# Designing a minibinder against a homing endonuclease domain protein

The target was a DOD-type homing endonuclease domain-containing protein from candidate division MSBL1, possibly just one domain of it.

Target sequence: MKLNGKIAELLGAIIGDGNLWSDDRHYRIELTGDPSLDASYFQYLSRIISNELGGNPRTKIRQRGLRIRVCSKELFEYFSDDLGIPVGSGKAKRVKIPKDVIRAHWKIKSRCLRGIADSDGSFFLSDKGYRRDYPTIEITTISKDLATQITAILEDRDFRVGFRDWVLREDWNTRYIISINGDEMYKKWIGEIGFSNPRHHQKLNKI

Starting minibinder sequence: DDEEFARAIVRFLVRDVREYFRRYPELLERDIEIIARWRIWLRVGGRYIFVEMEARIRRGRIRFEYRYRGRRRRVEV

Folding the sequences together gives this model.
């Protein structure tokens, strides 16, 4: 399968909210989200799975959320073996952006970042004392490698990037937070990366 | 000037920490040590400066250290 912008965006969503599972007879890719906030976005992701990868995604609403499931050994192996997405419960801490994206042109990198931000990111207006509507985009992860890669890609593209880490007791995972702050950087993000999840657009619709 | 920059850094740090505790208020009441680190760009006096900061927070008391132009500074709030 050839990596393109839509597949890179789906990959970003899998990096954020995806889970790969197998018992050596069954092979599943799952994405989870909020049924009230992510329904339209999950329809978009389902179309990418169908149209670009030939998959057969199934969407369900469960007590704890909205879910896409794809049962396919071929697609599972594409994401796990070819692209290197970790399998199982340890995925969130170990996940990285694949080498095929790291070495790709900006068009591919930016779509992957869009998918990550749509899944693990937030957009909000910060109170800075001197103004209360300072635009901020944050991506939060417990993977140091992922946080480092996102920062490097953005800085190579001339973004001013904030990087924070918080450790809650020595036994807890470090939380890494990548931020894009202010009008100039927000406009650059929208022009070069953007969001596909409508939940991020609605926070600015008062203009 | 250096005093203006120091005030801007402290203000940002305190606001960011207080924002975090608004999201997780239970952490303010527990005897938990939090180590927080920033590597960020701040706009001060019409220009951007890159600042590295670290804070240790316990029971709402903030003890932080930052570096600006190679100098370390410590503040308790």
């Amino acid at each position: 399968m050839k990596l393109n912008g839509k597949i890179a965006e789906l990959l970003g969503a899998i990096i954020g909210d995806g889970n790969l599972w197998s018992d050596d007879r069954h092979y599943r890719i799952e994405l989870t989200g909020d049924p009230s906030l992510d329904a339209s976005y999950f329809q978009y992701l389902s179309r990418i799975i169908s149209n670009e990868l030939g998959g057969n995604p199934r969407t369900k609403i469960r007590q704890r959320g909205l879910r896409i499931r794809v049962c396919s050994k071929e697609l599972f192996e594409y994401f796990s073996d070819d692209l290197g997405i970790p399998v199982g419960s340890g995925k969130a801490k170990r996940v990285k952006i694949p080498k095929d994206v790291i070495r790709a042109h900006w068009k591919i990198k930016s779509r992957c970042l869009r998918g990550i931000a749509d899944s693990d990111g937030s957009f909000f207006l910060s109170d800075k004392g001197y103004r209360r509507d300072y635009p901020t985009i944050e991506i939060t992860t417990i993977s140091k490698d992922l946080a480092t890669q996102i920062t490097a890609i953005l800085e190579d593209r001339d973004f001013r990037v904030g990087f924070r880490d918080w450790v809650l007791r020595e036994d807890w995972n470090t939380r890494y937070i990548i931020s894009i702050n202010g009008d100039e950087m927000y406009k650059k993000w929208i022009g070069e990366i953007g969001f596909s999840n409508p939940r991020h657009h609605q926070k600015l619709n008062k203009i | 000037d250096d005093e203006e920059f120091a005030r801007a850094i402290v203000r940002f740090l305190v606001r960011d920490v207080r924002e975090y505790f608004r999201r997780y208020p239970e952490l303010l009441e527990r005897d938990i040590e939090i180590i927080a680190r920033w590597r960020i760009w701040l706009r001060v006096g019409g220009r951007y400066i890159f600042v590295e900061m670290e804070a240790r927070i316990r029971r709402g008391r903030i003890r932080f250290e930052y570096r600006y132009r190679g100098r370390r500074r410590r503040v308790e709030v």

The site centred on a target strand running from G162 to L168, along with neighbouring strands and loops. Below, residues numbered above 100 belong to the target, and all others to the 77-residue binder. Every structure and outcome came from computational prediction and assessment of the interface, not from measurement.

## The paired strand and its flanks

Step 1, Y20N/R30E/W41Y/Y48A, was predicted to bind far worse than the start. Y20 had rested against the target's W166, W41 and Y48 had lain against R160, and R30 had lacked a steady partner. The variant could not be placed reliably, perhaps because asparagine and alanine offered much less surface than the tyrosines they replaced.

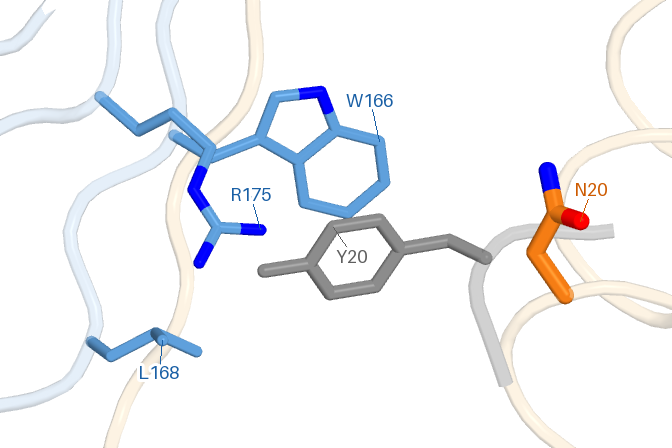
Y20N overlaid on the earlier pose, with the old side chain gray, the new one orange, and the target's W166, L168 and R175 blue. Dashes in these pictures mark polar contacts in a single prediction; the text follows the consensus of the predictions, so the two can differ.

In step 2, Y20N/I34L/I35V/Y48T came out far behind in the prediction, with an uncertain pose. I34 had touched W166 and L168, and I35 had paired its backbone with V167. Their replacements were conservative, so suspicion fell on again losing Y20 and Y48, whose hydrogen bond to R160 a short threonine might not reproduce.

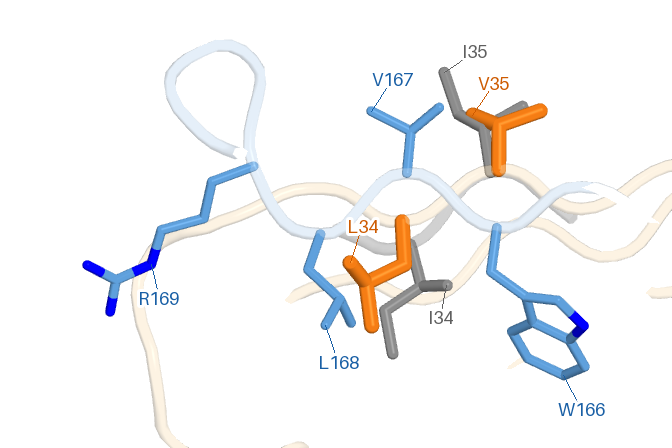
I34L and I35V laid onto the earlier pose, beside target residues W166 to R169.

Step 3, R37K/R39W, was a far poorer predicted binder. The two arginines had made backbone hydrogen bonds to D165 and F163, and R37 had added a salt bridge to D165. Lysine kept the charge while tryptophan added bulk, but without a trustworthy pose neither could be singled out.

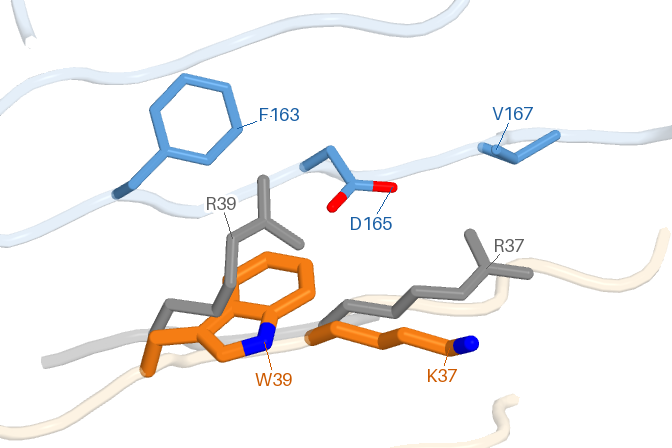
R37K and R39W superposed on the earlier pose, near F163, D165 and V167.

D16E/Y24D/A36F/I57V, step 4, was less likely to bind, by the model. D16 had formed a salt bridge with R164 and Y24 a hydrogen bond with R175, while A36 touched W166 and I57 only grazed it. The new placement was too uncertain to show which change mattered.

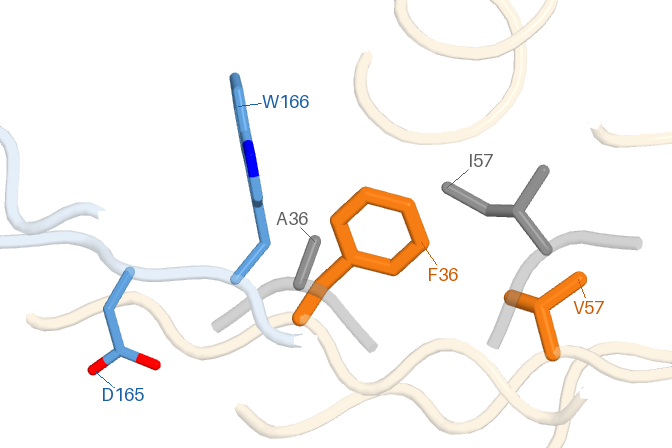
A36F and I57V near the target's D165 and W166.

Step 5, F12L/R15Q/R23F/I32P, was predicted to bind far worse and had no dependable pose. R15 and, marginally, F12 had touched K128, and I32 had met R169. Phenylalanine could not replace the salt bridge from R23 to E138, one plausible cost.

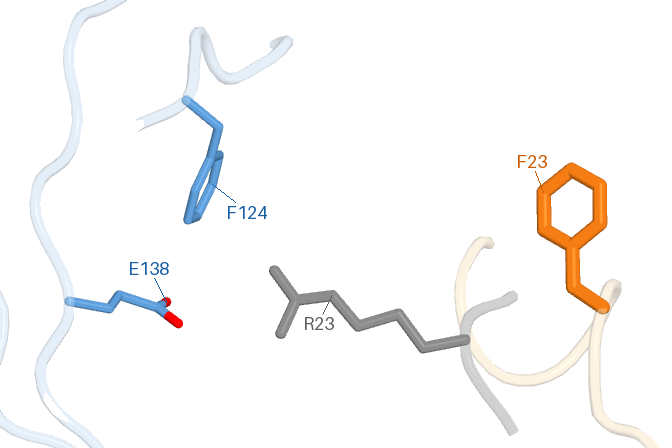
R23F overlaid on the earlier pose, with F124 and E138.

## Around R164 and W166

In step 6, A36Y/W38I came out ahead in the prediction and became the running best. A36 had touched only W166, whereas Y36 also lay against R164 and hydrogen-bonded to it. The smaller I38 kept tryptophan's contact with R164 but gave up W166. The pair may have worked as a trade, with isoleucine making room for a ring whose hydroxyl suited arginine.

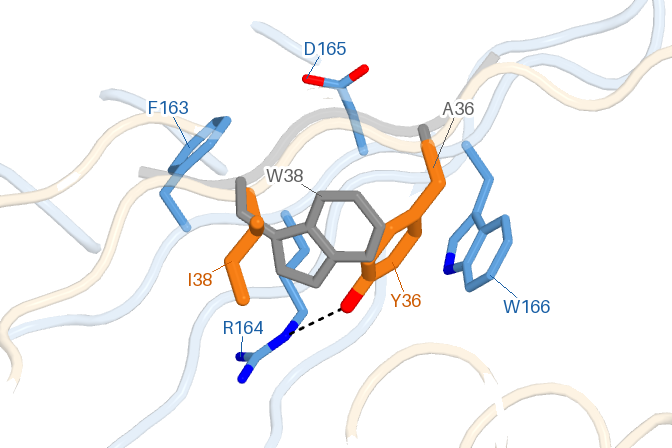
A36Y and W38I beside target residues F163 to W166.

Y36H/I38L, step 7, was a far poorer predicted binder than that design, with no reliable pose. Histidine may have been too short to bridge R164 and W166 as Y36 had. Leucine, which favors strands less than isoleucine, may also have fitted poorly against R164.

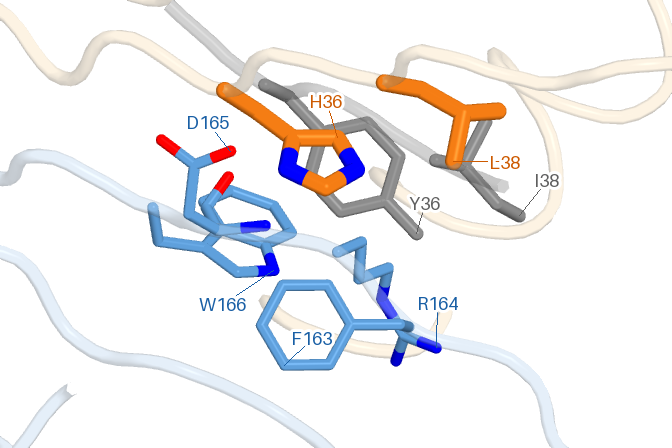
Y36H and I38L beside target residues F163 to W166.

Step 8, I32M/R39P, was far less likely to bind, by the model, and its placement was unresolved. I32 had been touching L168, and R39 pairing with the backbone of F163. Proline has no backbone NH and distorts strands, so it probably disturbed that pairing.

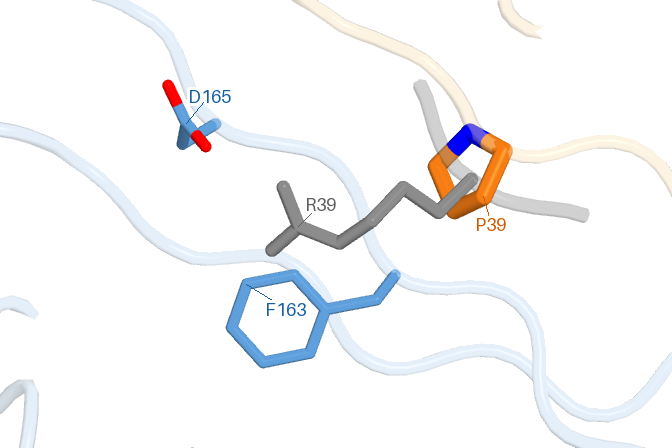
R39P laid onto the earlier pose, near F163 and D165.

In step 9, R15D/Y20L was predicted to bind better and was carried forward. R15 had touched K128 and hydrogen-bonded to the backbone of D127, while D15 had no steady partner. L20 lost tyrosine's hydrogen bond to R175 but stayed on W166, which Y24 now reached too. Nonpolar packing around that tryptophan, or less positive charge near K128, may have outweighed the lost bonds.

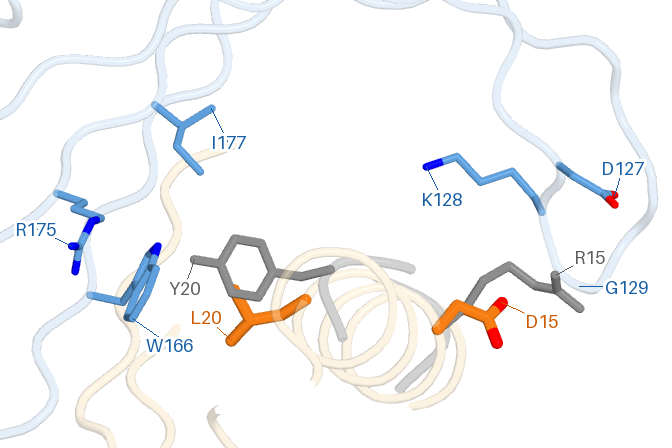
R15D and Y20L with the target's D127, K128, W166 and R175.

## The helices and adjoining loops

Step 10, F12N/L27I/R30F/R39N, came out far behind in the prediction. Previously F12 had brushed R164, L27 had lain against W166 and L168, R30 had touched W172, and R39 had paired with F163. No credible pose emerged, leaving the cause open.

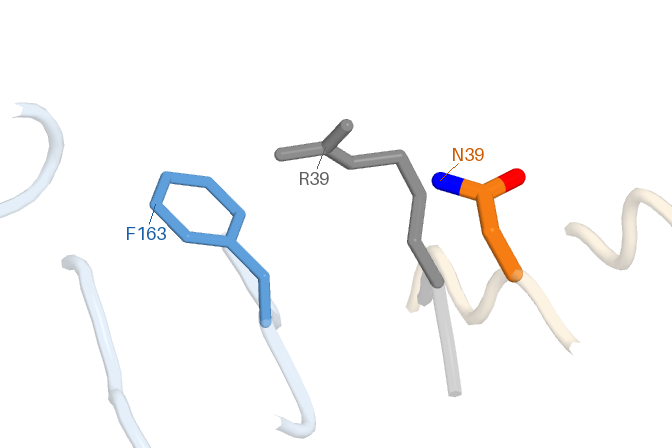
R39N superposed on the earlier pose, beside F163.

E19D/I32P, step 11, was predicted to bind about as well as the running best and was not kept. D19 formed a salt bridge with K128 that E19 had lacked, and P32 touched L168 as isoleucine had. An extra ion pair thus brought no clear gain, as can happen where water competes for both charges.

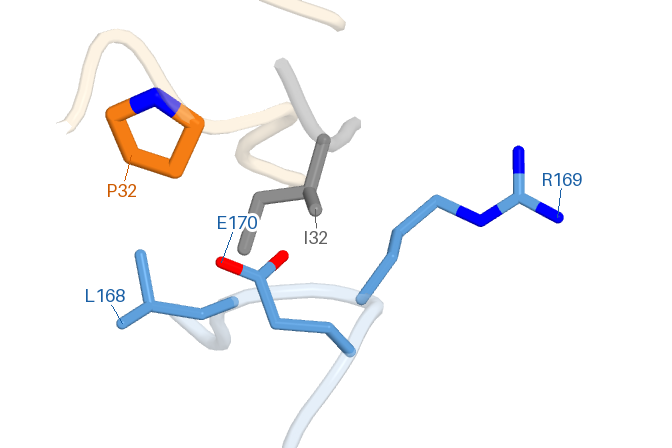
I32P beside the target's L168, R169 and E170.

With F12R/Y24H/Y36F/Y48G, step 12 was a far poorer predicted binder, and its pose was uncertain. Phenylalanine lacked the hydroxyl Y36 had offered R164, glycine removed the side chain against R160, and histidine shrank the ring on W166. R12 also put positive charge where F12 had grazed R164. Any of these could have contributed.

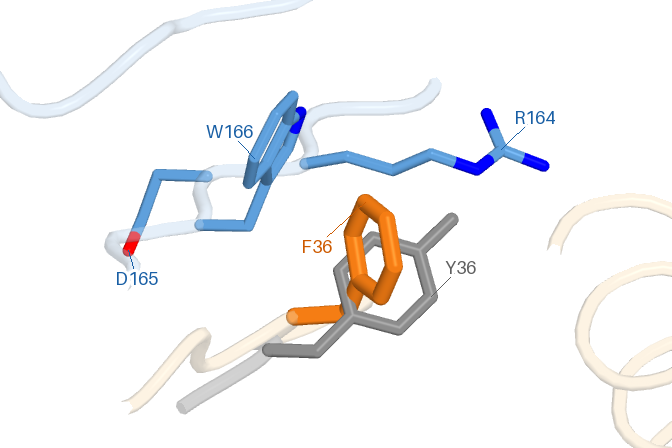
Y36F overlaid on the earlier pose, with R164, D165 and W166.

Step 13, R23M/L27F, was predicted to bind worse. M23 lost the salt bridge to E138 and found no steady replacement, while F27 touched W166 and L168 as leucine had. The missing charge was the more visible explanation, though the larger ring might also have fitted less well.

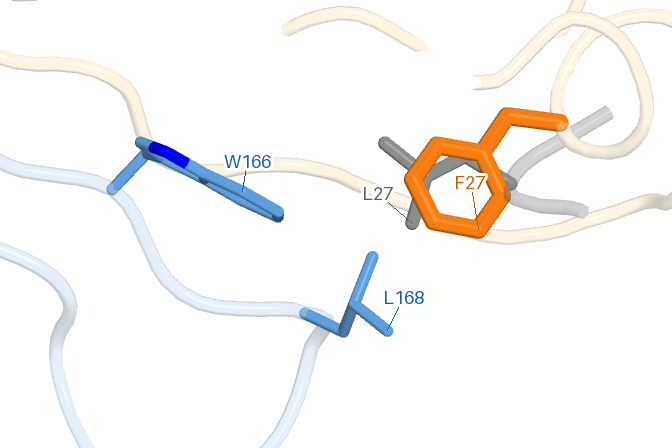
L27F next to the target's W166 and L168.

In step 14, E19D/I32P/I40T/M53A was more likely to bind, by the model, and became the running best. D19 again paired with K128, and P32 stayed on L168. T40 lay against R164 where I40 had touched G162, and position 53 had no steady contact before or after. Elsewhere, D15 hydrogen-bonded to the backbone of G129, and D16 gained a salt bridge to K128 and packing against R164. Since E19D/I32P alone had made little difference, the gain appeared to need I40T, M53A or both, perhaps through a subtle resettling of the binder.

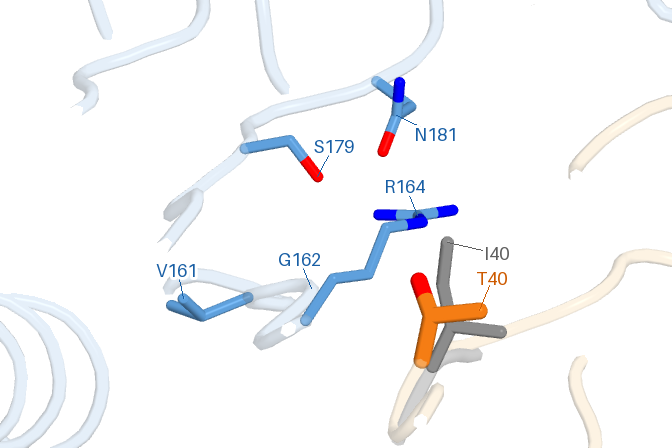
I40T with the target's G162, R164, S179 and N181.

## The strand face and outlying positions

D19G/P32V/Y36R/R39N, step 15, was predicted to bind far worse. R36 still touched R164 and W166, but replaced the hydrogen bond with a like charge close to R164. G19 lost K128, as did D16, while D15 left G129 and I34 left W166. V32 kept L168, N39 kept its backbone bond to F163, and R37 gained a hydrogen bond to D165. The strands thus stayed paired, suggesting that repulsion and lost side-chain contacts were to blame.

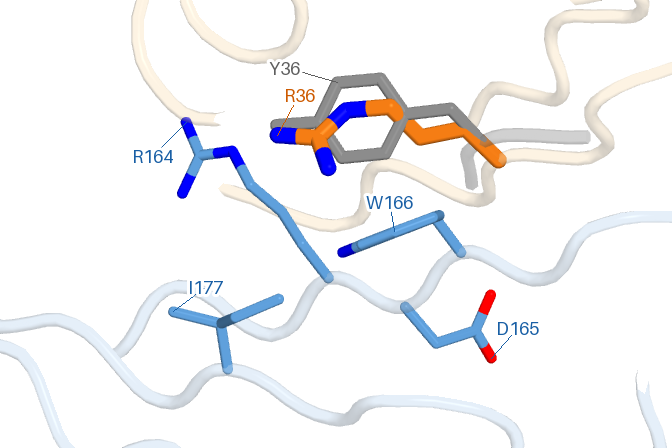
Y36R near the target's R164, D165, W166 and I177.

Step 16, L28R/V44I, came out about level in the prediction and was not adopted. Neither position contacted the target steadily before or after, and new packing between I35 and R169 brought no evident benefit.

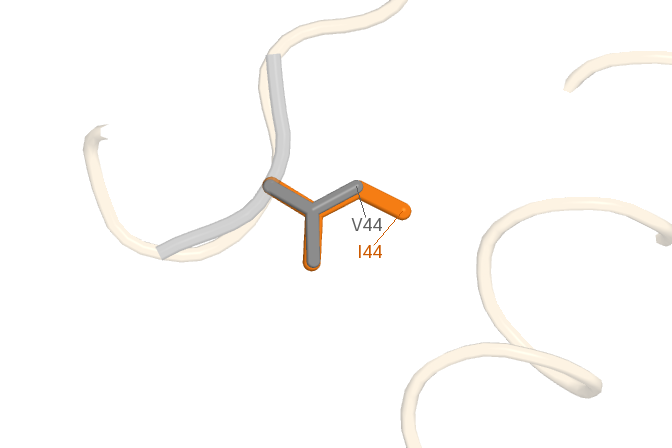
V44I, with no target residue close enough to be drawn.

In step 17, Y24H/Y36T/R37Q/I38V was a far poorer predicted binder. H24 only grazed W166, on which tyrosine had rested. T36 kept W166 and bonded to the backbone of D165 but lost R164. Q37 still hydrogen-bonded to D165 without the salt bridge, and V38 stayed on R164. Elsewhere, D19 lost K128, T40 lost R164, and R23 came close to the like-charged R164. Smaller or neutral side chains apparently preserved the pairing while weakening its surroundings.

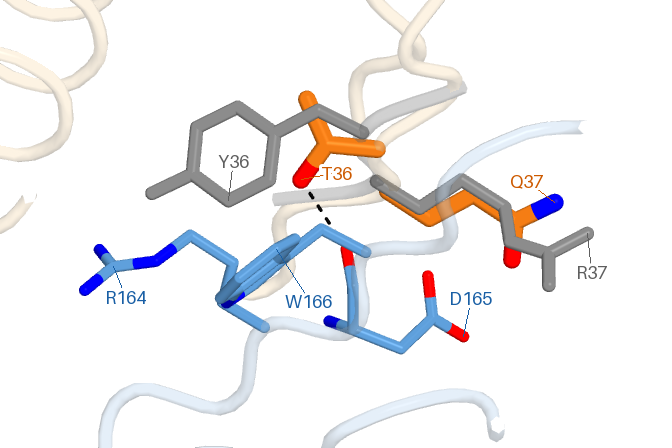
Y36T and R37Q beside the target's R164, D165 and W166.

## The whole interface

The best design came from step 14 and carried R15D/E19D/Y20L/I32P/A36Y/W38I/I40T/M53A. It was predicted to bind far better than the start, with a confidently modelled interface.

Final sequence: DDEEFARAIVRFLVDDVRDLFRRYPELLERDPEIIYRIRTWLRVGGRYIFVEAEARIRRGRIRFEYRYRGRRRRVEV

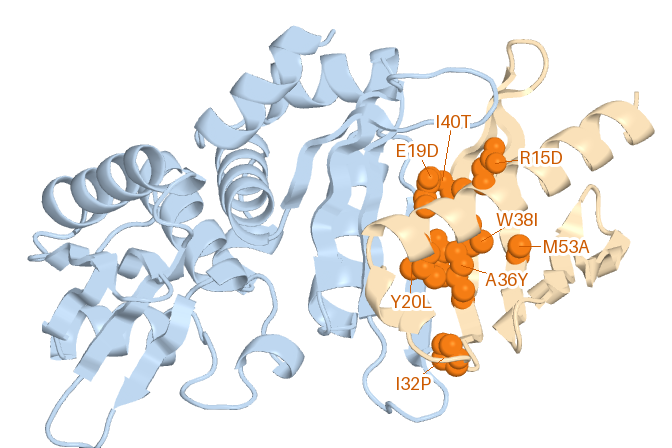
The final complex, with the target pale blue, the binder pale orange, and side chains that differ from the start as orange spheres.

The predictions favored a binder strand that paired through positions 33, 35, 37 and 39 with the target's R169, V167, D165 and F163. They favored tyrosine at 36, spanning R164 and W166, with isoleucine at 38 and threonine at 40 alongside R164. Nonpolar surface from L20, Y24, L27, P32 and I34 covered W166 and L168, and the aromatic W41 and Y48 met R160.

The preferred charges complemented the target's: aspartates on the first helix near K128 and R164, R23 against E138, and R37 against D165. Because mutations came in groups, these preferences were inferences about combinations. The predictions argued against positive charge at 36, proline in the paired strand, asparagine at 20, shrinking Y24 or Y48, and giving up the arginines at 23, 37 or 39.